# Shaping a nanobody to an anti-sigma factor antagonist

The surface covered here is a mostly helical patch on an anti-sigma factor antagonist from Gemmatimonadota, where hydrophobic side chains mix with arginines. The binder is a 112-residue nanobody.

Target sequence: MNVETSVSGTTAVATVSGRVDSANAKDFDQALRAIIDQGVSGLVVDCSGLKYMSSAGLRVLLIAIRKTNAAGGGLALCRVPEHIREVLEVSGFVRLTKVFDTPEDAQASFSG

Starting nanobody: EVQLVESGGGLVQAGGSLRLSCVASGITDDDGLLAWYRQPPGNERDWVATIYGDLKAYADSVKGRFTVSRDNAKNTLYLQMNSLEPEDTATYYCWDIFNEIWGQGTLVTVSS

Modelled complex:
Amino acid sequence: MNVETSVSGTTAVATVSGRVDSANAKDFDQALRAIIDQGVSGLVVDCSGLKYMSSAGLRVLLIAIRKTNAAGGGLALCRVPEHIREVLEVSGFVRLTKVFDTPEDAQASFSG
Amino acid sequence: EVQLVESGGGLVQAGGSLRLSCVASGITDDDGLLAWYRQPPGNERDWVATIYGDLKAYADSVKGRFTVSRDNAKNTLYLQMNSLEPEDTATYYCWDIFNEIWGQGTLVTVSS
């Protein structure tokens, strides 16, 4: 599992690749927290390279949603692969956050 | 082993209110991802609402009328249903998404 970050102002794009499971969920959590702790209030999680996400990975995303909300911004997903999106839709998780087709649309959602 | 038991269903006239409860027994997690679903007669289960901590989401058909809440001390998930319509007639289920456990359901019938 790898997270590449691009920060622009108070908005960041975290591009997640590989598999997120219970063995590396803590590393995923630490990566997102580090971005938010830099003063980022709008966080885009780009899922284009994501192969798998367990419930442990979903929990990390929920924690990040709450942290970014508390910072006055929010979290958005983009480029979610179909097999992962199906899991998010069935659980209603997709309704707890915003999902976009492109990172550009997701970033634009944080512009007032 | 976690078990979920719904209660509070019954017969109510259109415009009325009901409060559903879902009690979890066994070891549960304070940060669980919990949902209400409903199955109208002869139809598939439909998502109604999801709660994770202070994050809540609702299906468009119930938004403004239903409120989901949780009492962690009692391990109880609630669904407050107001302004009920005949279309809300269904068996209502709670679902613990992380543990992948469904309750047995409680029937709600809304008469015109």

All structures and binding effects here are computed predictions, not laboratory measurements. Numbering runs sequentially along each chain rather than following an antibody scheme.

Initially, the binder's CDR1 loop reaches target Arg59 and Leu62, CDR2 reaches Arg66 and Leu96, and CDR3 covers Leu58, Val90 and Ser91. The framework also meets the target, around Val90 and Arg95. Every substitution is in the binder, and each variant is built on and compared with the current lead, the best design so far.

## 1. Tyr52Trp + Tyr58Glu + Phe98Asp

Binder Tyr52 packs against target Leu62 and Arg66, Tyr58 grazes target Arg95, and Phe98 covers target Ser55, Leu58, Arg59 and Leu62. If these substitutions are applied, predicted binding goes down. No reliable pose emerges. Putting a charge against leucines could be costly, though any of the three may be responsible.

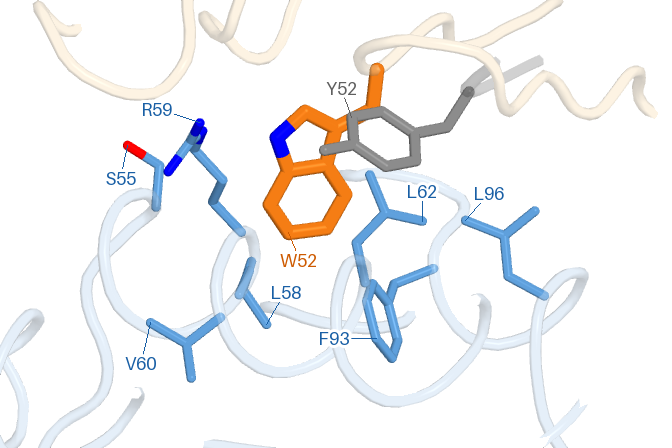
Tyr52Trp near target Arg59, Leu62 and Phe93, with the old side chain gray, the new one orange and target residues blue. Each close-up shows one of several predicted models, with close polar atoms joined by dashes; the text goes by what most predictions agree on, which may be fewer bonds.

## 2. Asp31Asn + Leu55Trp + Phe98His

Binder Asp31 hydrogen-bonds to target Arg59 through backbone, Leu55 rests on target Ile65 and Arg66, and Phe98 lies over the target leucines. The predicted affinity trails that of the current lead by far. The complex is too uncertain to read, but a bulky tryptophan and a more polar histidine are both plausible misfits.

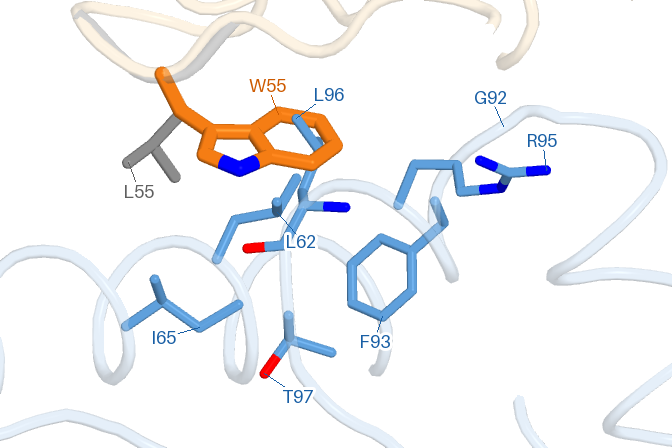
Leu55Trp laid onto the earlier pose, near target Leu62, Ile65 and Leu96.

## 3. Gly53Leu

Binder Gly53, in CDR2, has no steady target contact. In the model, this variant seems to bind far more strongly, and it becomes the current lead.

Leu53 only brushes target Ile63, but its neighbors shift. Binder Leu33 moves from target Leu62 to Ser91 and Phe93, and Trp47 gains a hydrogen bond to the target's Ser91 backbone. Binder Tyr52 and Leu55 release target Arg66 and Ile65, respectively. Replacing flexible glycine may help by settling the loop.

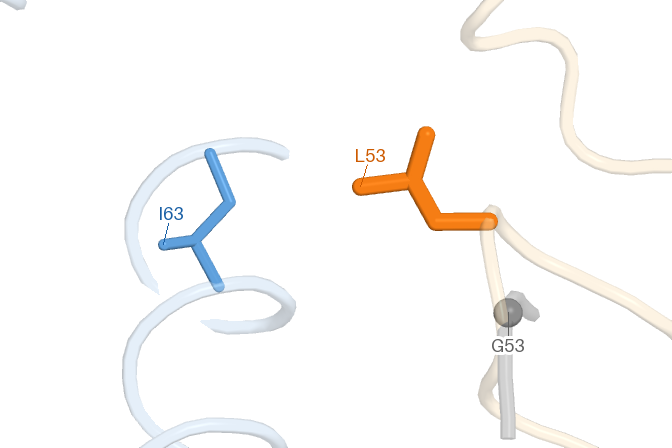
Gly53Leu beside target Ile63.

## 4. Ile51Met + Asp54Tyr

Binder Ile51 skims target Phe93, while Asp54 packs against target Arg66 and forms a salt bridge with it. With both substitutions, expected binding drops sharply. The model cannot place the binder with confidence. Tyrosine cannot keep the salt bridge, a likely cost, although methionine may contribute.

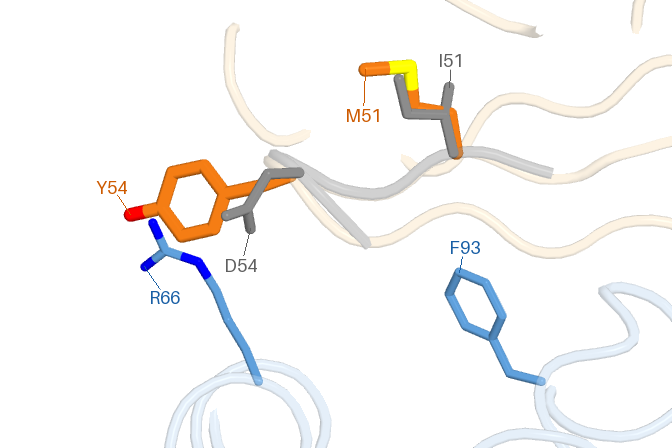
Asp54Tyr and Ile51Met laid onto the earlier pose, with target Arg66 and Phe93.

## 5. Asp54Glu

This substitution lengthens the acid paired with target Arg66. Its computed affinity falls below the current lead's.

The salt bridge survives, and binder Tyr52 and Leu53 now pack on that arginine. However, binder Leu33 slips from target Ser91 and Phe93 back to Leu62, and Trp47 loses its hydrogen bond. The extra length may nudge the binder out of position.

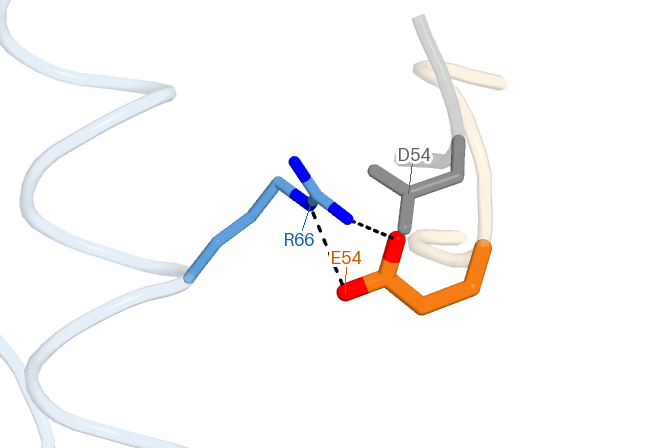
Asp54Glu next to target Arg66.

## 6. Leu33Phe + Leu53Tyr + Asp54Glu

Binder Leu33 sits on target Ser91 and Phe93, Leu53 brushes target Ile63, and Asp54 pairs with target Arg66. This variant appears to bind more strongly in the prediction, and all three substitutions carry forward.

Phe33 spans target Leu62, Ser91, Phe93 and Leu96. Binder Tyr52, Tyr53 and Glu54 gather around target Arg66 with the salt bridge intact, and Leu55 regains target Ile65, while Trp47 lets go of target Ser91. Since Glu54 alone was unfavorable, the gain probably involves one or both new rings.

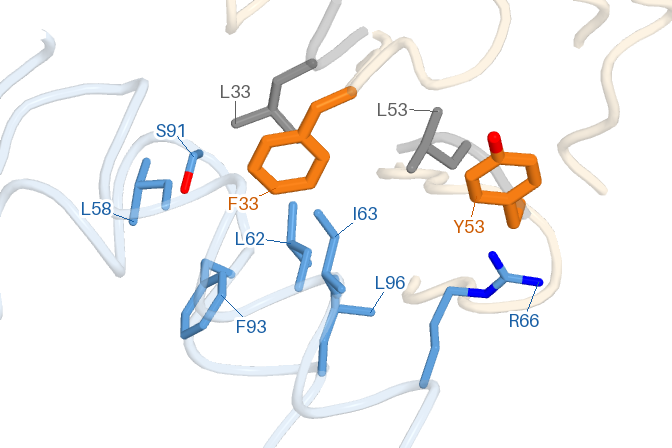
Leu33Phe and Leu53Tyr with target Leu62, Arg66, Ser91, Phe93 and Leu96.

## 7. Asp29Glu + Phe33Trp + Ala57Pro

Binder Asp29 now only grazes target Arg59, Phe33 occupies the hydrophobic patch, and Ala57 contacts target Arg95 and Leu96. If all three change, modelled binding goes down steeply. No trustworthy arrangement is found. Tryptophan might crowd the patch, or proline might distort CDR2.

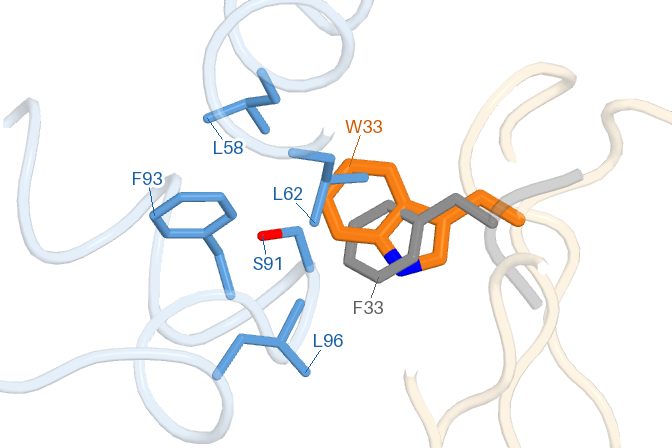
Phe33Trp among target Leu58, Leu62, Phe93 and Leu96.

## 8. Phe33Gly + Leu55Glu

Binder Phe33 bridges target Leu62 and Phe93, and Leu55 lies against target Ile65, Arg66 and Leu96. The predicted affinity is far below the current lead's. The pose is unresolved, but stripping away a ring and placing a charge beside nonpolar residues would both be expected to weaken packing.

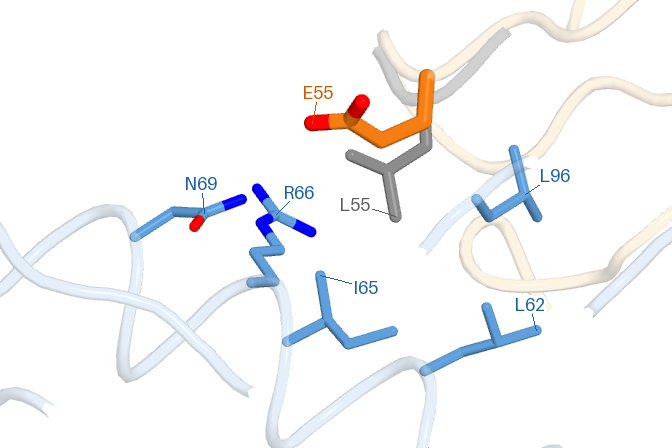
Leu55Glu near target Ile65, Arg66 and Leu96.

## 9. Lys56Ile + Glu100Asn

Binder Lys56 makes glancing contact with target Leu96, and Glu100 has no steady partner. The variant seems, by computation, to bind more strongly, so both substitutions join the current lead.

Ile56 stays marginal and Asn100 remains unengaged, while binder Thr50 gains packing on target Gly92. These contacts do little to explain the gain, and neither substitution can take sole credit.

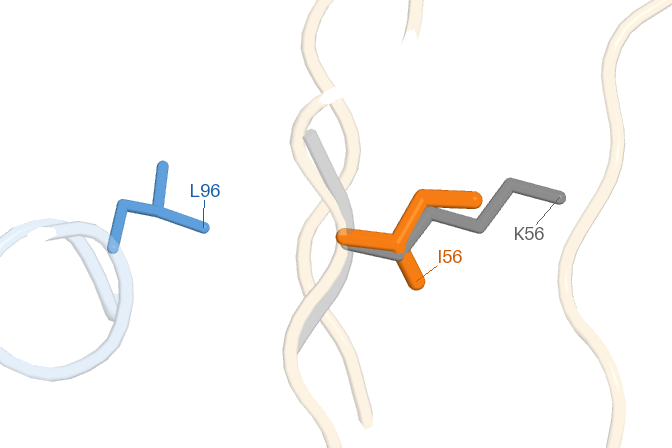
Lys56Ile beside target Leu96.

## 10. Asp31Asn + Ile56Phe + Ile97Tyr

In the current lead, binder Asp31 forms a salt bridge with target Arg59, Ile56 skims target Leu96, and Ile97 packs on target Ser91. With these changes, predicted binding falls a long way.

Tyr97 reaches target Ser55 and Leu58 as well as Ser91, and Phe56 remains peripheral. But Asn31 disengages, and binder Thr50 leaves target Gly92. The broader packing may be poor compensation for a lost charge pair.

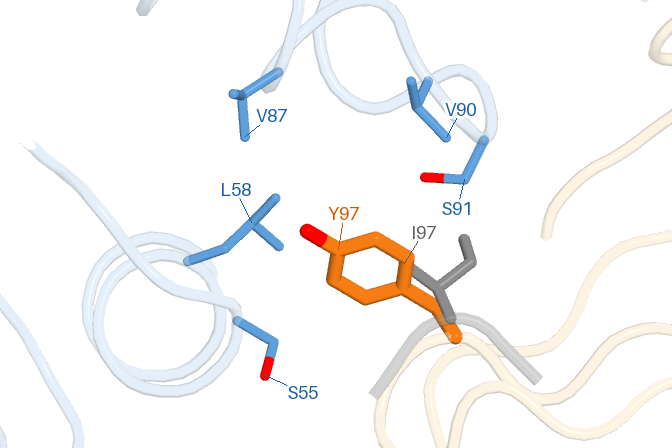
Ile97Tyr with target Ser55, Leu58, Val90 and Ser91.

## 11. Tyr52Leu

Binder Tyr52 lies across target Leu62 and Arg66. The affinity computed with leucine here lags far behind the current lead's. No convincing pose remains. Hydrophobicity alone appears insufficient, perhaps because a flat ring can meet both a leucine and an arginine.

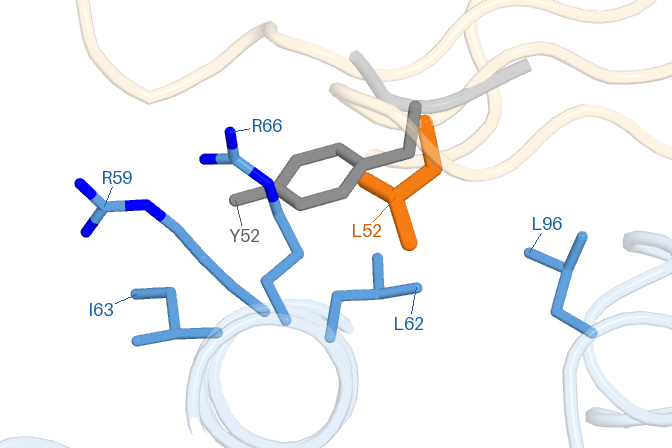
Tyr52Leu laid onto the earlier pose, near target Leu62, Ile63 and Arg66.

## 12. Phe33Ile + Ala59Trp + Trp95Arg

Binder Phe33 covers the hydrophobic patch, Ala59 grazes target Arg95, and Trp95 packs on target Val90 and Ser91. It seems from the model that this variant binds far less strongly.

Ile33 reaches only target Arg59 and Leu62, the binder's new Arg95 finds no steady partner, and Phe98 loses target Leu62. Binder Trp59 does pack on the target's Arg95, but the removal of two central aromatic side chains probably outweighs that.

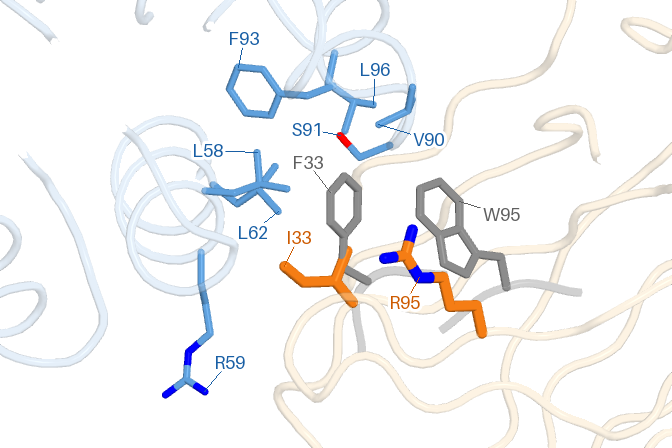
Phe33Ile and Trp95Arg with target Leu62, Val90, Ser91 and Phe93.

## 13. Phe33Leu + Tyr58Pro + Ala59Pro

Binder Phe33 sits in the patch around target Phe93, Tyr58 has a backbone hydrogen bond with target Arg95, and Ala59 lightly meets the same arginine. If these substitutions are made, expected binding plunges. The binder's placement is uncertain. Consecutive prolines, which lack backbone NH groups, may disrupt the strand and compound the loss of the ring.

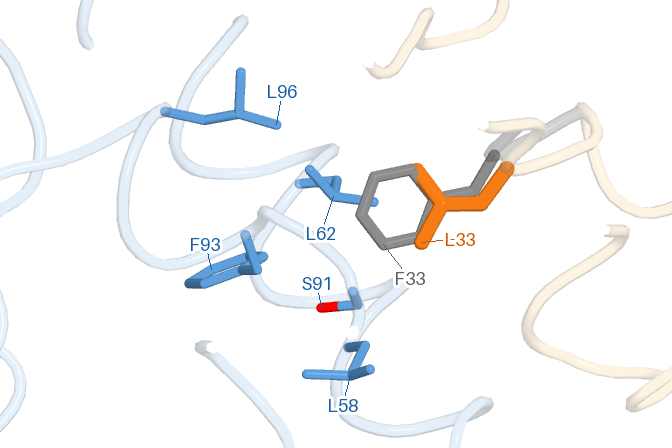
Phe33Leu laid onto the earlier pose, near target Leu62, Phe93 and Leu96.

## 14. Asp30Gln

Binder Asp30, in CDR1, makes no lasting contact with the target. The predicted affinity roughly equals that of the current lead, which stays unchanged. Gln30 is equally unengaged, suggesting that this charge matters little.

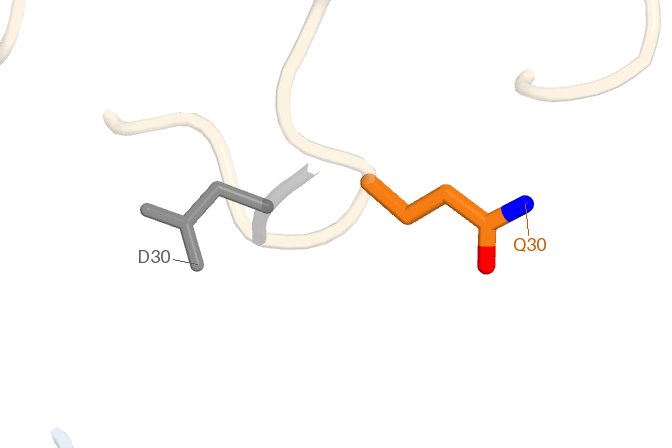
Asp30Gln, shown by laying the old binder onto the new pose, with no target residue close enough to draw.

## 15. Tyr52Arg

This replaces the binder ring resting on target Leu62 and Arg66. The modelled variant appears to bind much more weakly. It yields no dependable pose. Arginine gives up aromatic packing, as leucine did, and may also repel target Arg66.

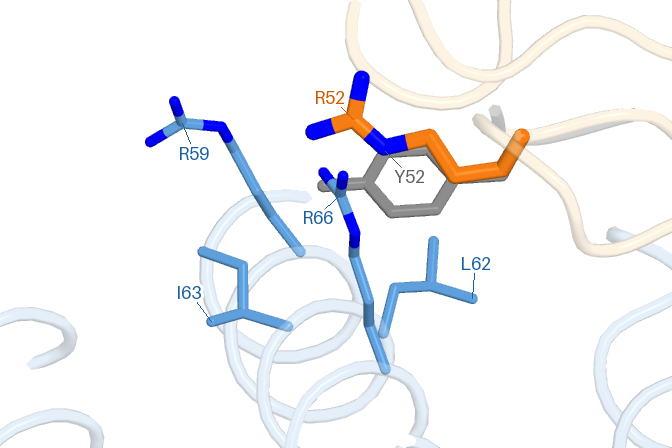
Tyr52Arg near target Arg59, Leu62 and Arg66.

## 16. Phe33Leu

Binder Phe33 touches target Leu62, Ser91, Phe93 and Leu96. If it alone reverts to leucine, predicted binding goes down.

Leu33 keeps only target Leu62, while binder Thr50 loses target Gly92 and Leu55 loses target Leu96. This isolates the value of phenylalanine, whose ring apparently spans a patch too wide for leucine.

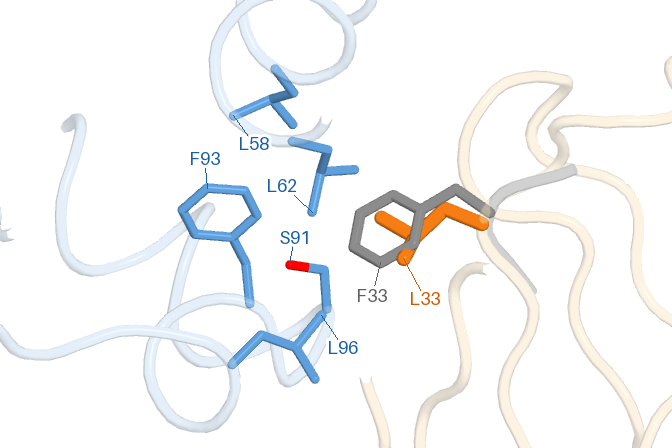
Phe33Leu among target Leu62, Ser91, Phe93 and Leu96.

## 17. Phe33Ile + Tyr52Met

Binder Phe33 and Tyr52 both contact target Leu62, with the first extending to Phe93 and the second to Arg66. The computed affinity trails the current lead's by a wide margin. The model settles on no clear complex, consistent with both positions preferring their rings.

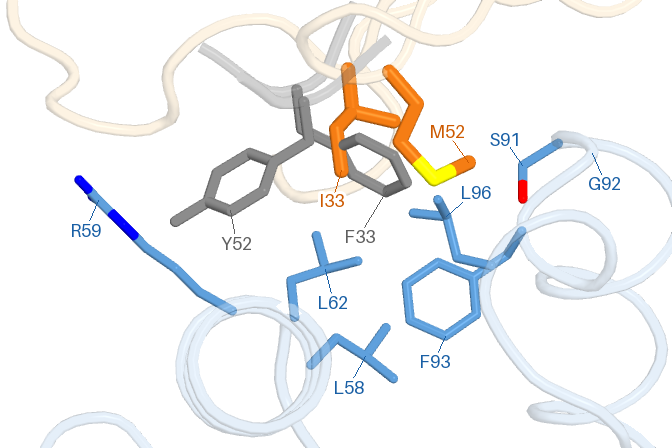
Tyr52Met and Phe33Ile near target Leu62, Phe93 and Leu96.

## 18. Asp31Leu + Tyr58Arg

Binder Asp31 pairs with target Arg59, and Tyr58 hydrogen-bonds through backbone to target Arg95. This variant seems to bind less strongly in the prediction.

Leu31 has no steady contact, Arg58 merely brushes target Arg95, and binder Thr50 leaves target Gly92. Losing the salt bridge or adding positive charge near an arginine could each be the cause.

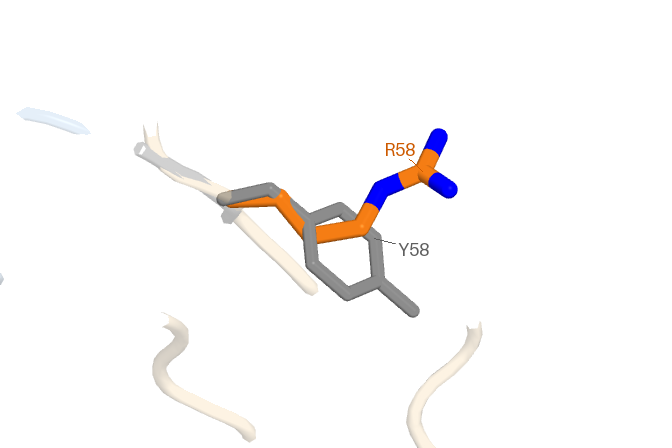
Tyr58Arg, with no target residue close enough to draw.

## What this target wants from a binder

The best design is variant 9, which differs from the start by Leu33Phe + Gly53Tyr + Asp54Glu + Lys56Ile + Glu100Asn. It is predicted to bind far more strongly than the starting nanobody, with a confidently modelled interface.

Final sequence: EVQLVESGGGLVQAGGSLRLSCVASGITDDDGFLAWYRQPPGNERDWVATIYYELIAYADSVKGRFTVSRDNAKNTLYLQMNSLEPEDTATYYCWDIFNNIWGQGTLVTVSS

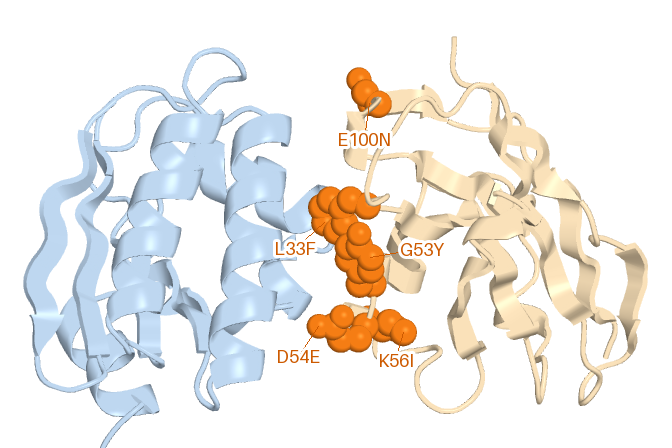
The final complex, with the target pale blue, the binder pale orange and side chains that differ from the start as orange spheres.

The predictions favor an aromatic center. Binder Phe33 spans target Leu62, Phe93 and Leu96, and Tyr52 covers target Leu62 and Arg66; single substitutions support both. Binder Leu55, Trp95 and Phe98 extend the nonpolar packing, though they were only changed in combinations. At binder position 53, a larger side chain is favored over glycine.

Around that center, the modelled interface uses acids: binder Asp31, Glu54 and Asp60 pair with target Arg59, Arg66 and Arg95, respectively. Glutamate at 54 is favored only alongside the new rings at 33 and 53. Binder Tyr37 and Thr50, never varied, hydrogen-bond to the target backbone at Val90 and Ser91.

The predictions argue against replacing the rings at 33 and 52 with aliphatic side chains, or putting arginine at 52. With less certainty, they also discourage removing the salt-bridging acids, adding charge over the hydrophobic patch, and placing proline at binder positions 57 to 59.